# Side-chain changes in a minibinder against an ascorbate-specific EIIA protein

The target was the ascorbate-specific PTS system EIIA component from Cetobacterium.

Target sequence: MCSLYNYSILKKNKRADIMKSILKDNIHVLERVEDWKDAVRKSGKILLENQSIEERYIEAAIKNIEKLGNYVVITDNVAMPHARPEDGVNQTALSLLLIKDGVDFLGENVNLVFMLASKDNSSHIEVIRKLSQLVDDEEIVEKMSFAKNKEEILNYL

Starting binder sequence: MERPPSDEFVEELLKELLEMFKSRVARRRKSGNRDAETSTRRFLARLLRFFLAFYRLDLEAEQQ

Modelled complex:
Amino acid sequence: MCSLYNYSILKKNKRADIMKSILKDNIHVLERVEDWKDAVRKSGKILLENQSIEERYIEAAIKNIEKLGNYVVITDNVAMPHARPEDGVNQTALSLLLIKDGVDFLGENVNLVFMLASKDNSSHIEVIRKLSQLVDDEEIVEKMSFAKNKEEILNYL
Amino acid sequence: MERPPSDEFVEELLKELLEMFKSRVARRRKSGNRDAETSTRRFLARLLRFFLAFYRLDLEAEQQ
């Protein structure tokens, strides 16, 4: 089971790495999804299951994309769906869904979906900034996109 | 209540985008990527679109 390796990685990292700490238990790997809405729902389910968000947050994120298009695709292979804190955020959280086969995200292929939930508006920009800096590294994005499991993804953080 | 972007917010966003531009171009030149500037302009355009959409959504929600 992958959890023993994941546990070992967490014990060895005493210094706070904000992205690694935020994502440690919120990574899921799938071969494929049905469509971009399914990708958003499955990335959101990770946060729903640990009660970081409510179901309506996921639906709000979908409605935002339907309204504004694929604006959540911030670089090749990466989408960052989100909604407002008032749309159902219980605590600030981030999930990562790797879709090995990728999914068409309204004209862009996406392998990595980061579902972002921020409890307040003042911290929202900061989390987006840090995430953008991570995915700006083309080598990291490529390595994550070809990862076999969540333990490999954690090693690239 | 209306909440337009402050000058300070805009300045920080532009500073961040410029820093990302410089860093991205430098990394891609080290790797020999001939399309460094073009891909970086696309990346910055997407981030700008993302932040503008975020602001628009926030403004619309305050009106409701």
């Amino acid at each position: 089971m992958c959890s023993l390796y994941n546990y070992s990685i967490l014990k060895k990292n005493k210094r706070a790495d904000i992205m690694k700490s935020i994502l440690k238990d919120n990574i899921h790997v799938l071969e494929r999804v049905e469509d971009w809405k399914d990708a958003v729902r499955k990335s959101g389910k990770i946060l729903l299951e640990n009660q970081s968000i409510e179901e309506r947050y996921i639906e709000a994120a979908i409605k935002n994309i339907e309204k504004l298009g694929n604006y959540v695709v911030i670089t090749d292979n990466v989408a960052m769906p989100h909604a407002r804190p008032e749309d159902g955020v219980n605590q600030t959280a981030l999930s990562l869904l790797l879709i090995k086969d990728g999914v068409d995200f309204l004209g862009e292929n996406v392998n990595l979906v980061f579902m972002l939930a921020s409890k307040d508006n003042s911290s929202h920009i900061e989390v987006i900034r840090k995430l953008s800096q991570l995915v700006d590294d083309e080598e990291i994005v490529e390595k994550m996109s070809f990862a076999k499991n969540k333990e490999e993804i954690l090693n690239y953080l | 209540m209306e909440r337009p972007p402050s000058d300070e917010f805009v300045e920080e966003l532009l500073k961040e985008l410029l820093e990302m531009f410089k860093s991205r171009v430098a990394r891609r030149r080290k790797s020999g990527n001939r399309d460094a500037e073009t891909s970086t302009r696309r990346f910055l355009a997407r981030l700008l679109r993302f932040f503008l959409a975020f602001y628009r959504l926030d403004l619309e929600a305050e009106q409701q």

All structures and binding outcomes here were computed, and none was checked by experiment.

## P4Q+D35R+F43M

The first variant, P4Q+D35R+F43M, was predicted to bind better than the starting design and became the incumbent, the design on which further changes were made. On the binder's second helix, D35 had lacked a steady partner, whereas R35 formed a salt bridge with target E138. Binder M43 kept phenylalanine's packing against target T75 and D136 and also reached S132 and V135. Loop position 4 made no lasting contact in either form. Both the charge pairing and the flexible methionine may have helped, but their effects could not be separated.

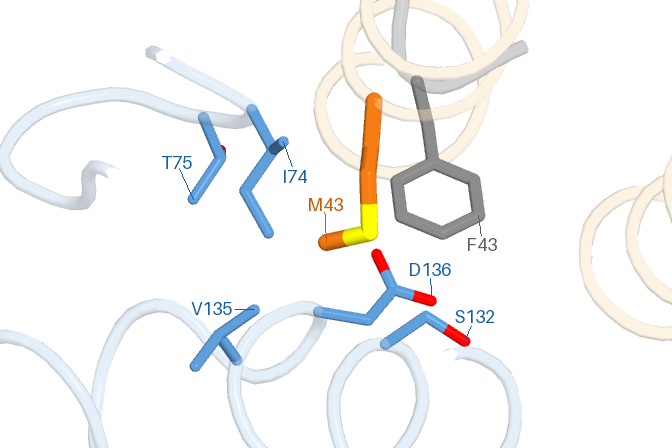
F43M near target T75, S132, V135 and D136, with the old binder overlaid on the new pose, the old side chain gray, the new one orange and target residues blue. Only one of the repeated predictions is pictured each time, with dashes for its possible hydrogen bonds; the text follows the consensus of the predictions, so the two can differ.

## F54D

Predicted binding improved with F54D, and the change was carried forward. On the second helix, phenylalanine had rested against target H82, A83 and R84. Aspartate kept only the contact with H82 but added a hydrogen bond to it. A histidine ring has polar nitrogens as well as a flat face, so a short hydrogen-bond acceptor plausibly suited it better than a large hydrophobic group.

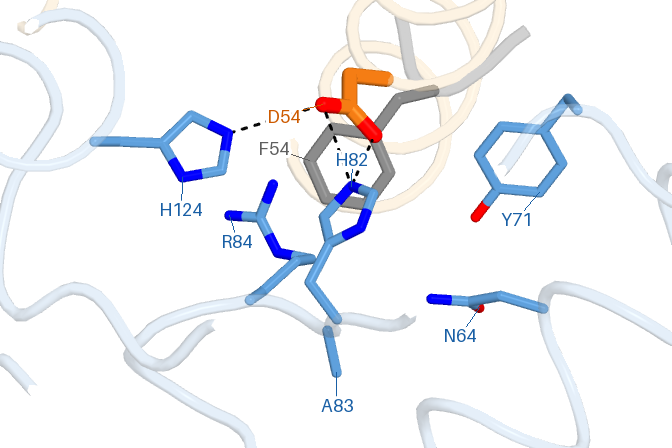
F54D with target H82, A83, R84 and H124.

## D54E

Lengthening that side chain with D54E reduced predicted binding, so the incumbent kept aspartate. Glutamate preserved the packing and hydrogen bond with target H82 and also bonded to H124. These contacts did not explain the loss, although a longer side chain generally costs more to hold in place.

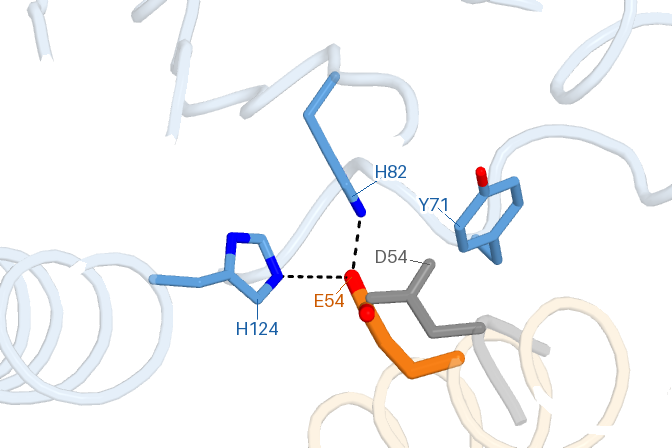
D54E beside target Y71, H82 and H124.

## R28K+L47V

R28K+L47V left predicted binding essentially unchanged and was not adopted. On the binder's first helix, lysine retained arginine's salt bridge with target D136 but lost the hydrogen bond to its backbone. On the second helix, the shorter V47 only grazed target I74, against which leucine had packed. The interface apparently tolerated this pair of modest trims.

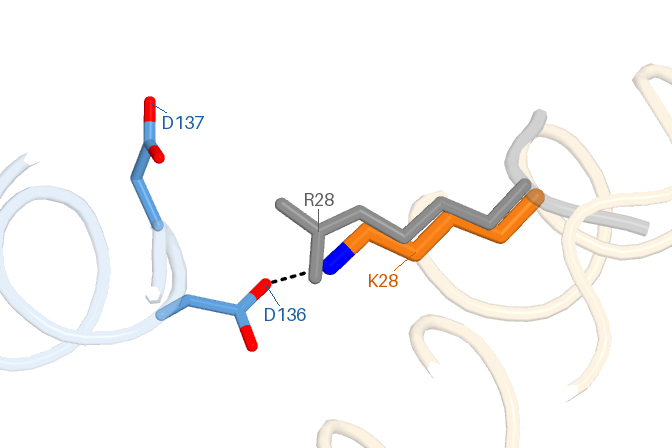
R28K near target D136 and D137.

## R24N+R46F

The variant R24N+R46F was predicted to bind far worse and was discarded. It could not be placed reliably on the target, so only the old contacts offered clues. Binder R24, on the first helix, had lain against target Q133 and formed a salt bridge with D136. Binder R46, on the second, had stretched along target V73, I74 and T75 while pairing with D76 and E108. Removing positive charges opposite these acidic residues was a likely cause, though neither change was tested alone.

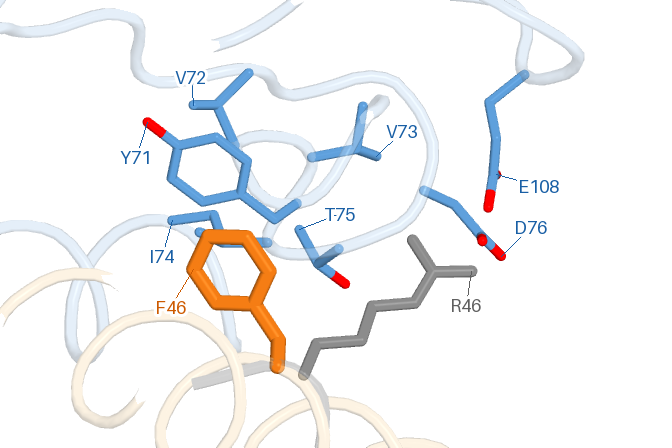
R46F overlaid on the earlier design's pose, with target V73, I74, T75, D76 and E108.

## R28S+A53V

With R28S+A53V, predicted binding was sharply reduced, and the incumbent stayed. Serine lost the salt bridge and backbone hydrogen bond that binder R28 had made with target D136, and binder T40 also let go of D136. On the second helix, V53 kept alanine's contact with target Y71 and added L68. The weakened network around D136 may have mattered, as may the poorer fit of a beta-branched residue such as valine in a helix.

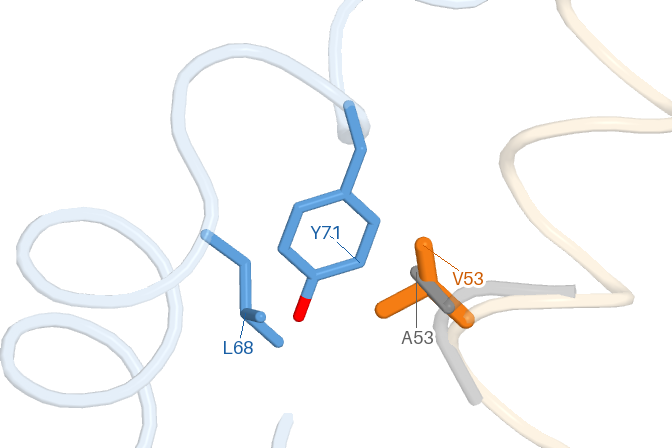
A53V beside target L68 and Y71.

## F50I+D54L

F50I+D54L was predicted to bind worse and was set aside. Binder F50, on the second helix, had covered a mostly hydrophobic target patch of Y71, V72, I74, M80, H82 and I128. Isoleucine reached only Y71, M80 and H82. Binder L54 still touched target H82 but could not hydrogen-bond to it, and binder R46 lost its salt bridge with target D76. Either the smaller footprint or the missing polar contacts could have been responsible.

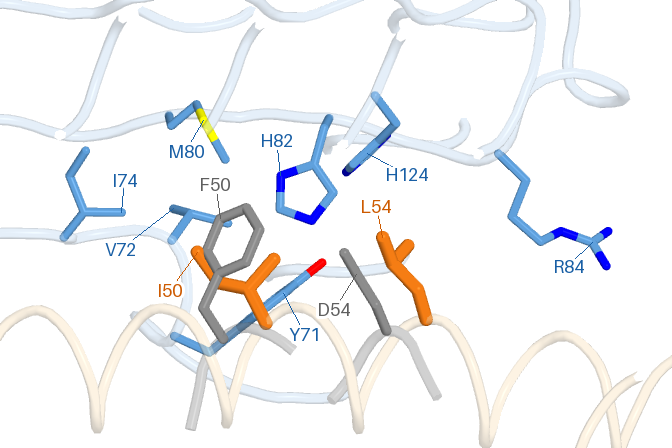
F50I+D54L with target Y71, V72, I74, M80 and H82.

## F51P

F51P greatly reduced predicted binding and was not kept. Binder F51 had packed against target I128, and the variant had no dependable bound arrangement. Proline lacks the backbone NH needed for helical hydrogen bonding, so it probably disturbed the second helix besides removing a hydrophobic contact.

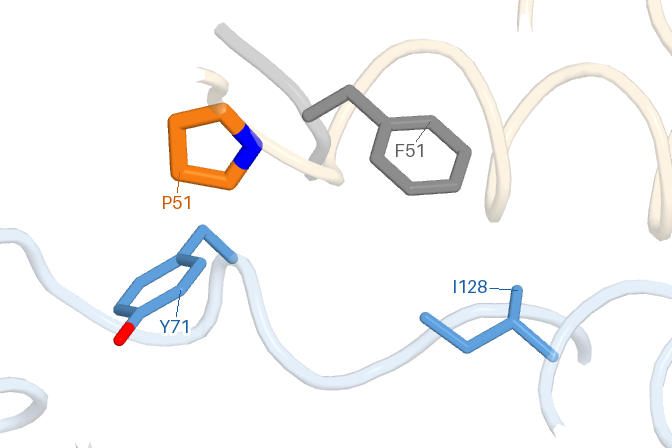
F51P overlaid on the earlier design's pose, near target Y71 and I128.

## S39D+R46H+L57K

Predicted binding was much reduced by S39D+R46H+L57K, leaving the incumbent in place. No trustworthy complex emerged for these second-helix changes, but each carried a plausible cost. Binder S39 had hydrogen-bonded to target E138, which aspartate could repel. Histidine at 46, shorter than arginine and mostly neutral, was unlikely to preserve the salt bridges with target D76 and E108. Lysine at 57 put a charge where leucine had packed against target N64 and L68.

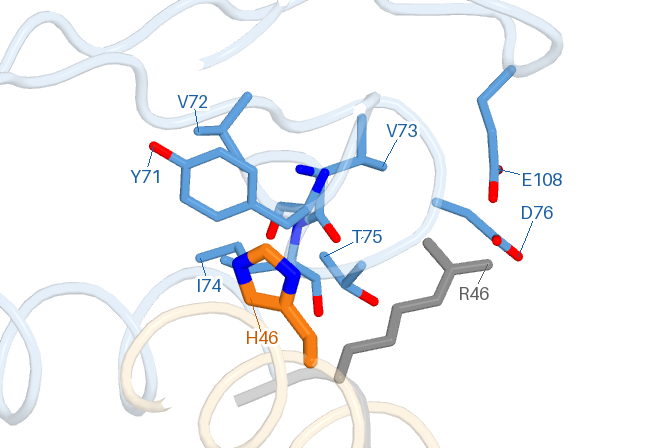
R46H overlaid on the earlier design's pose, with target I74, T75, D76 and E108.

## R3Q

R3Q made no appreciable difference to predicted binding, and arginine was retained. In the binder's N-terminal loop, R3 had only brushed target N121, and glutamine found no steady partner. The position seemed to contribute little to this incumbent's interface.

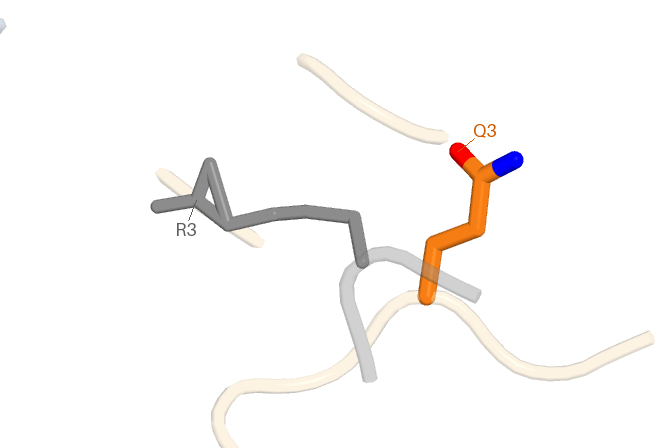
R3Q with the old binder overlaid on the new pose and no target residue near enough to draw.

## D54E+D58A

The pair D54E+D58A was predicted to bind about as well as the incumbent and did not replace it. Binder E54 again added a hydrogen bond to target H124 while keeping the one to H82. A helical turn away, alanine gave up the salt bridge between binder D58 and target R84. Since D54E alone had been unfavorable, D58A seemed to offset it, perhaps by easing repulsion between neighboring acids on the binder.

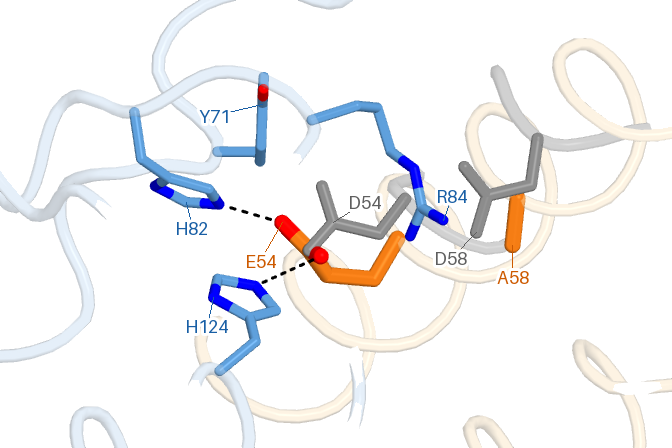
D54E+D58A with target Y71, H82, R84 and H124.

## S39R

S39R improved predicted binding and gave a new incumbent. Serine had touched and hydrogen-bonded to target E138. Arginine still lay against E138, but its hydrogen bonds went to target T75 and the backbone of V135 and D136. Its length and multiple donor groups probably helped by linking separate stretches of the target. Although positively charged, it made no salt bridge here: backbone carbonyls are also good partners for arginine.

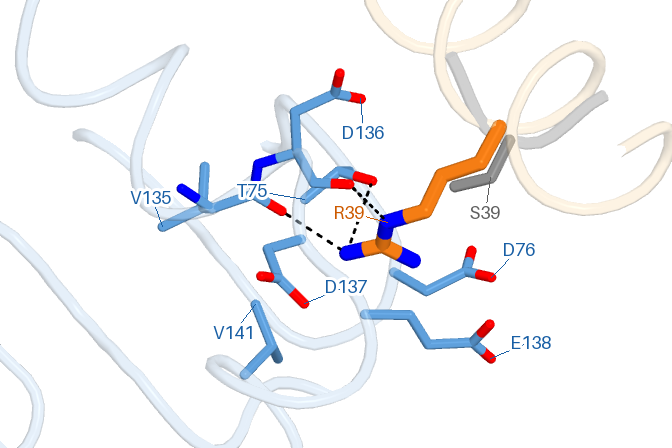
S39R among target T75, V135, D136 and E138.

## T40H

The T40H variant was predicted to bind worse, so threonine remained. At this second-helix position, both residues packed against target D136 and hydrogen-bonded to it. The contacts therefore gave no reason for the difference, though the bulkier ring may have fitted less comfortably.

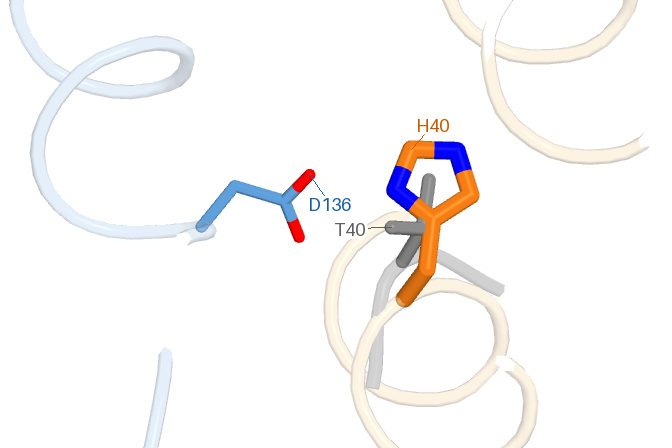
T40H beside target D136.

## T40K+F50H

A large reduction in predicted binding followed T40K+F50H, which was dropped. Binder K40 touched target D136 but lost threonine's hydrogen bond and formed no salt bridge in its place. Binder H50 gained a hydrogen bond to target H82 and contact with Y71, while losing phenylalanine's packing against V72, I74 and I128. A polar ring may have suited that hydrophobic patch poorly, but the change at 40 could also have accounted for the result.

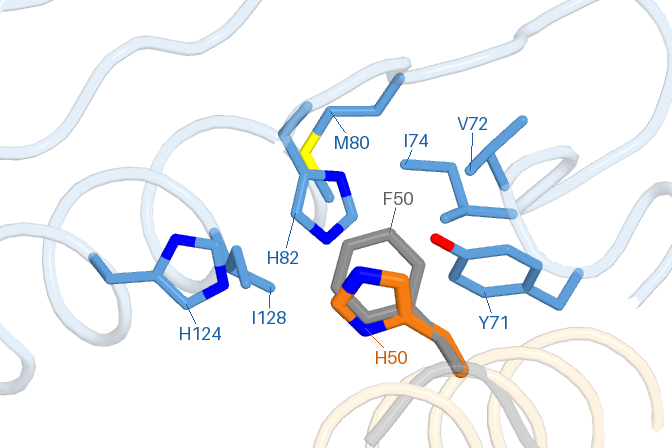
F50H with target Y71, V72, I74, M80, H82 and I128.

## E16L+L57A

E16L+L57A reduced predicted binding, and neither change was kept. On the binder's first helix, L16 packed against target R129, which glutamate had only skimmed in the incumbent. Near the end of the second helix, A57 lost leucine's contacts with target N64 and L68 and scarcely reached R84. That lost packing was a plausible cause, as was removing a negative charge near R129.

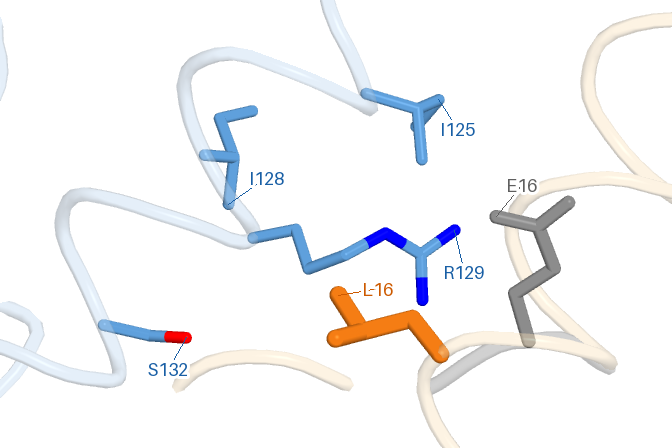
E16L near target I125, I128, R129 and S132.

## L57Q

On its own, L57Q was predicted to bind worse, and the incumbent held. Glutamine hydrogen-bonded to target N64 but gave up leucine's packing against N64 and L68. Binder R49 also lost a hydrogen bond to target N70. Together with the alanine and lysine variants, this suggested that position 57 needed nonpolar bulk.

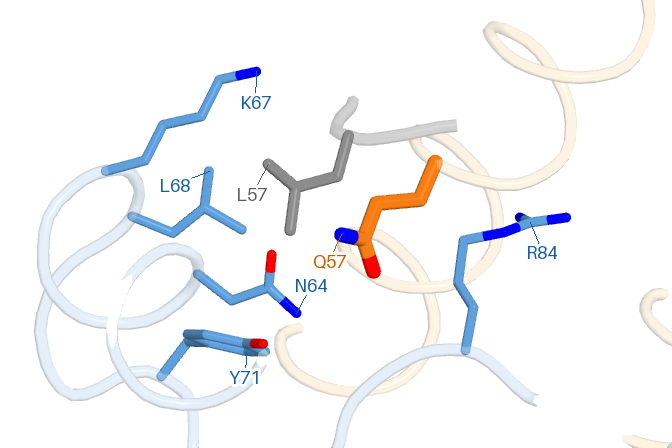
L57Q beside target N64, K67 and L68.

## R28K+M43N

With R28K+M43N, predicted binding improved, and both changes entered the incumbent. Binder K28 maintained the salt bridge with target D136. Methionine at 43 had packed against target T75, S132, V135 and D136, whereas asparagine stayed against T75 and hydrogen-bonded to both T75 and D136. Matching these polar groups was the likelier source of the gain, given how little changed at 28, but M43N was never tested alone.

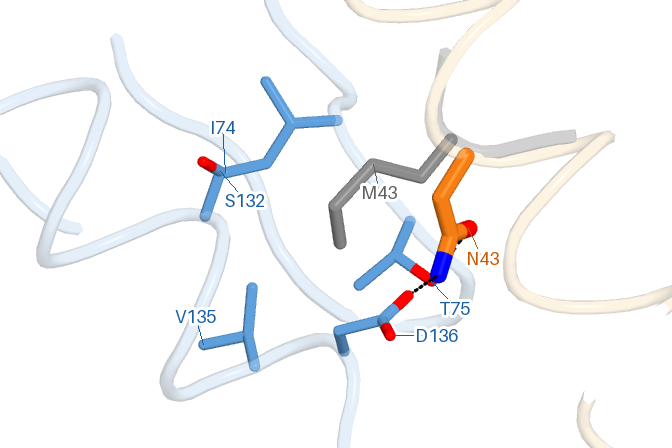
M43N among target T75, S132, V135 and D136.

## S31A+F50I

S31A+F50I was predicted to bind better and became the incumbent. Position 31, on the binder's first helix, had no steady target contact before or after. Binder I50 kept the packing against target Y71, V72 and I74 but lost M80, H82 and I128, so the contacts did not explain the gain. Alanine may have stabilized its helix. Isoleucine had appeared earlier in an unfavorable variant, but with D54L and in a different background, a reminder that a combined result is no verdict on each change.

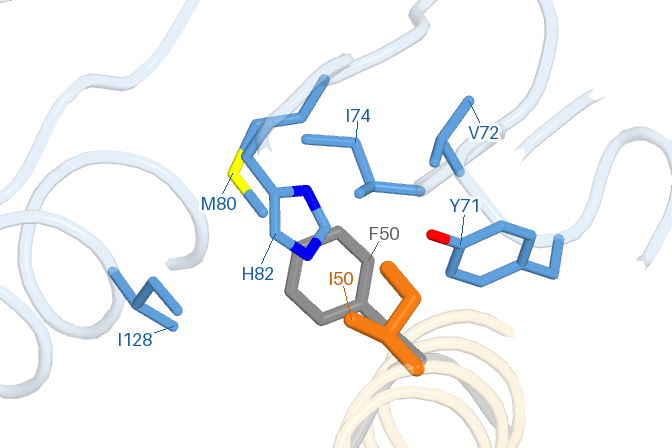
F50I with target Y71, V72, I74, M80, H82 and I128.

## The final design and what the target favors

The last incumbent was the best design overall and was predicted to bind far better than the start. Relative to that start, it carried P4Q+R28K+S31A+D35R+S39R+F43N+F50I+F54D.

Final binder sequence: MERQPSDEFVEELLKELLEMFKSRVARKRKAGNRRAETRTRRNLARLLRIFLADYRLDLEAEQQ

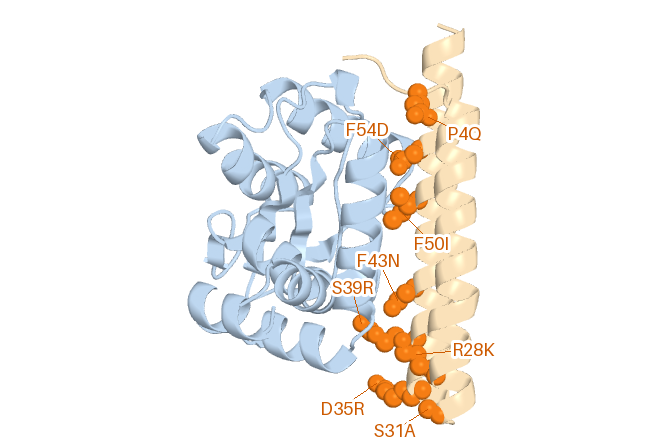
The whole final complex, with the target pale blue, the binder pale orange and side chains that differ from the start shown as orange spheres.

The predictions favored positive charges and hydrogen-bond donors facing the target's acidic regions. Around target T75, D136 and E138, that meant lysine or arginine at binder position 28, arginine at 35 and 39, and compact polar residues at 40 and 43, namely threonine and asparagine. Binder R46 paired with target D76 and E108, and both variants that replaced it, each alongside other changes, were predicted to bind far worse.

Farther along the second helix, the predictions favored hydrophobic side chains: isoleucine or phenylalanine at 50 against target Y71, V72 and I74, binder L47 and F51 against target I128, and leucine at 57 against target N64 and L68. Position 54 was an exception, where a short aspartate hydrogen-bonding to target H82 did best.

The predictions argued against proline within that helix, histidine at 40, glutamate at 54 on its own, and a polar replacement for L57. Less directly, they argued against removing the positive charges at 24, 28 and 46 or placing a polar ring at 50. An extra hydrogen bond did not by itself ensure better predicted binding, particularly when it came at the cost of hydrophobic packing.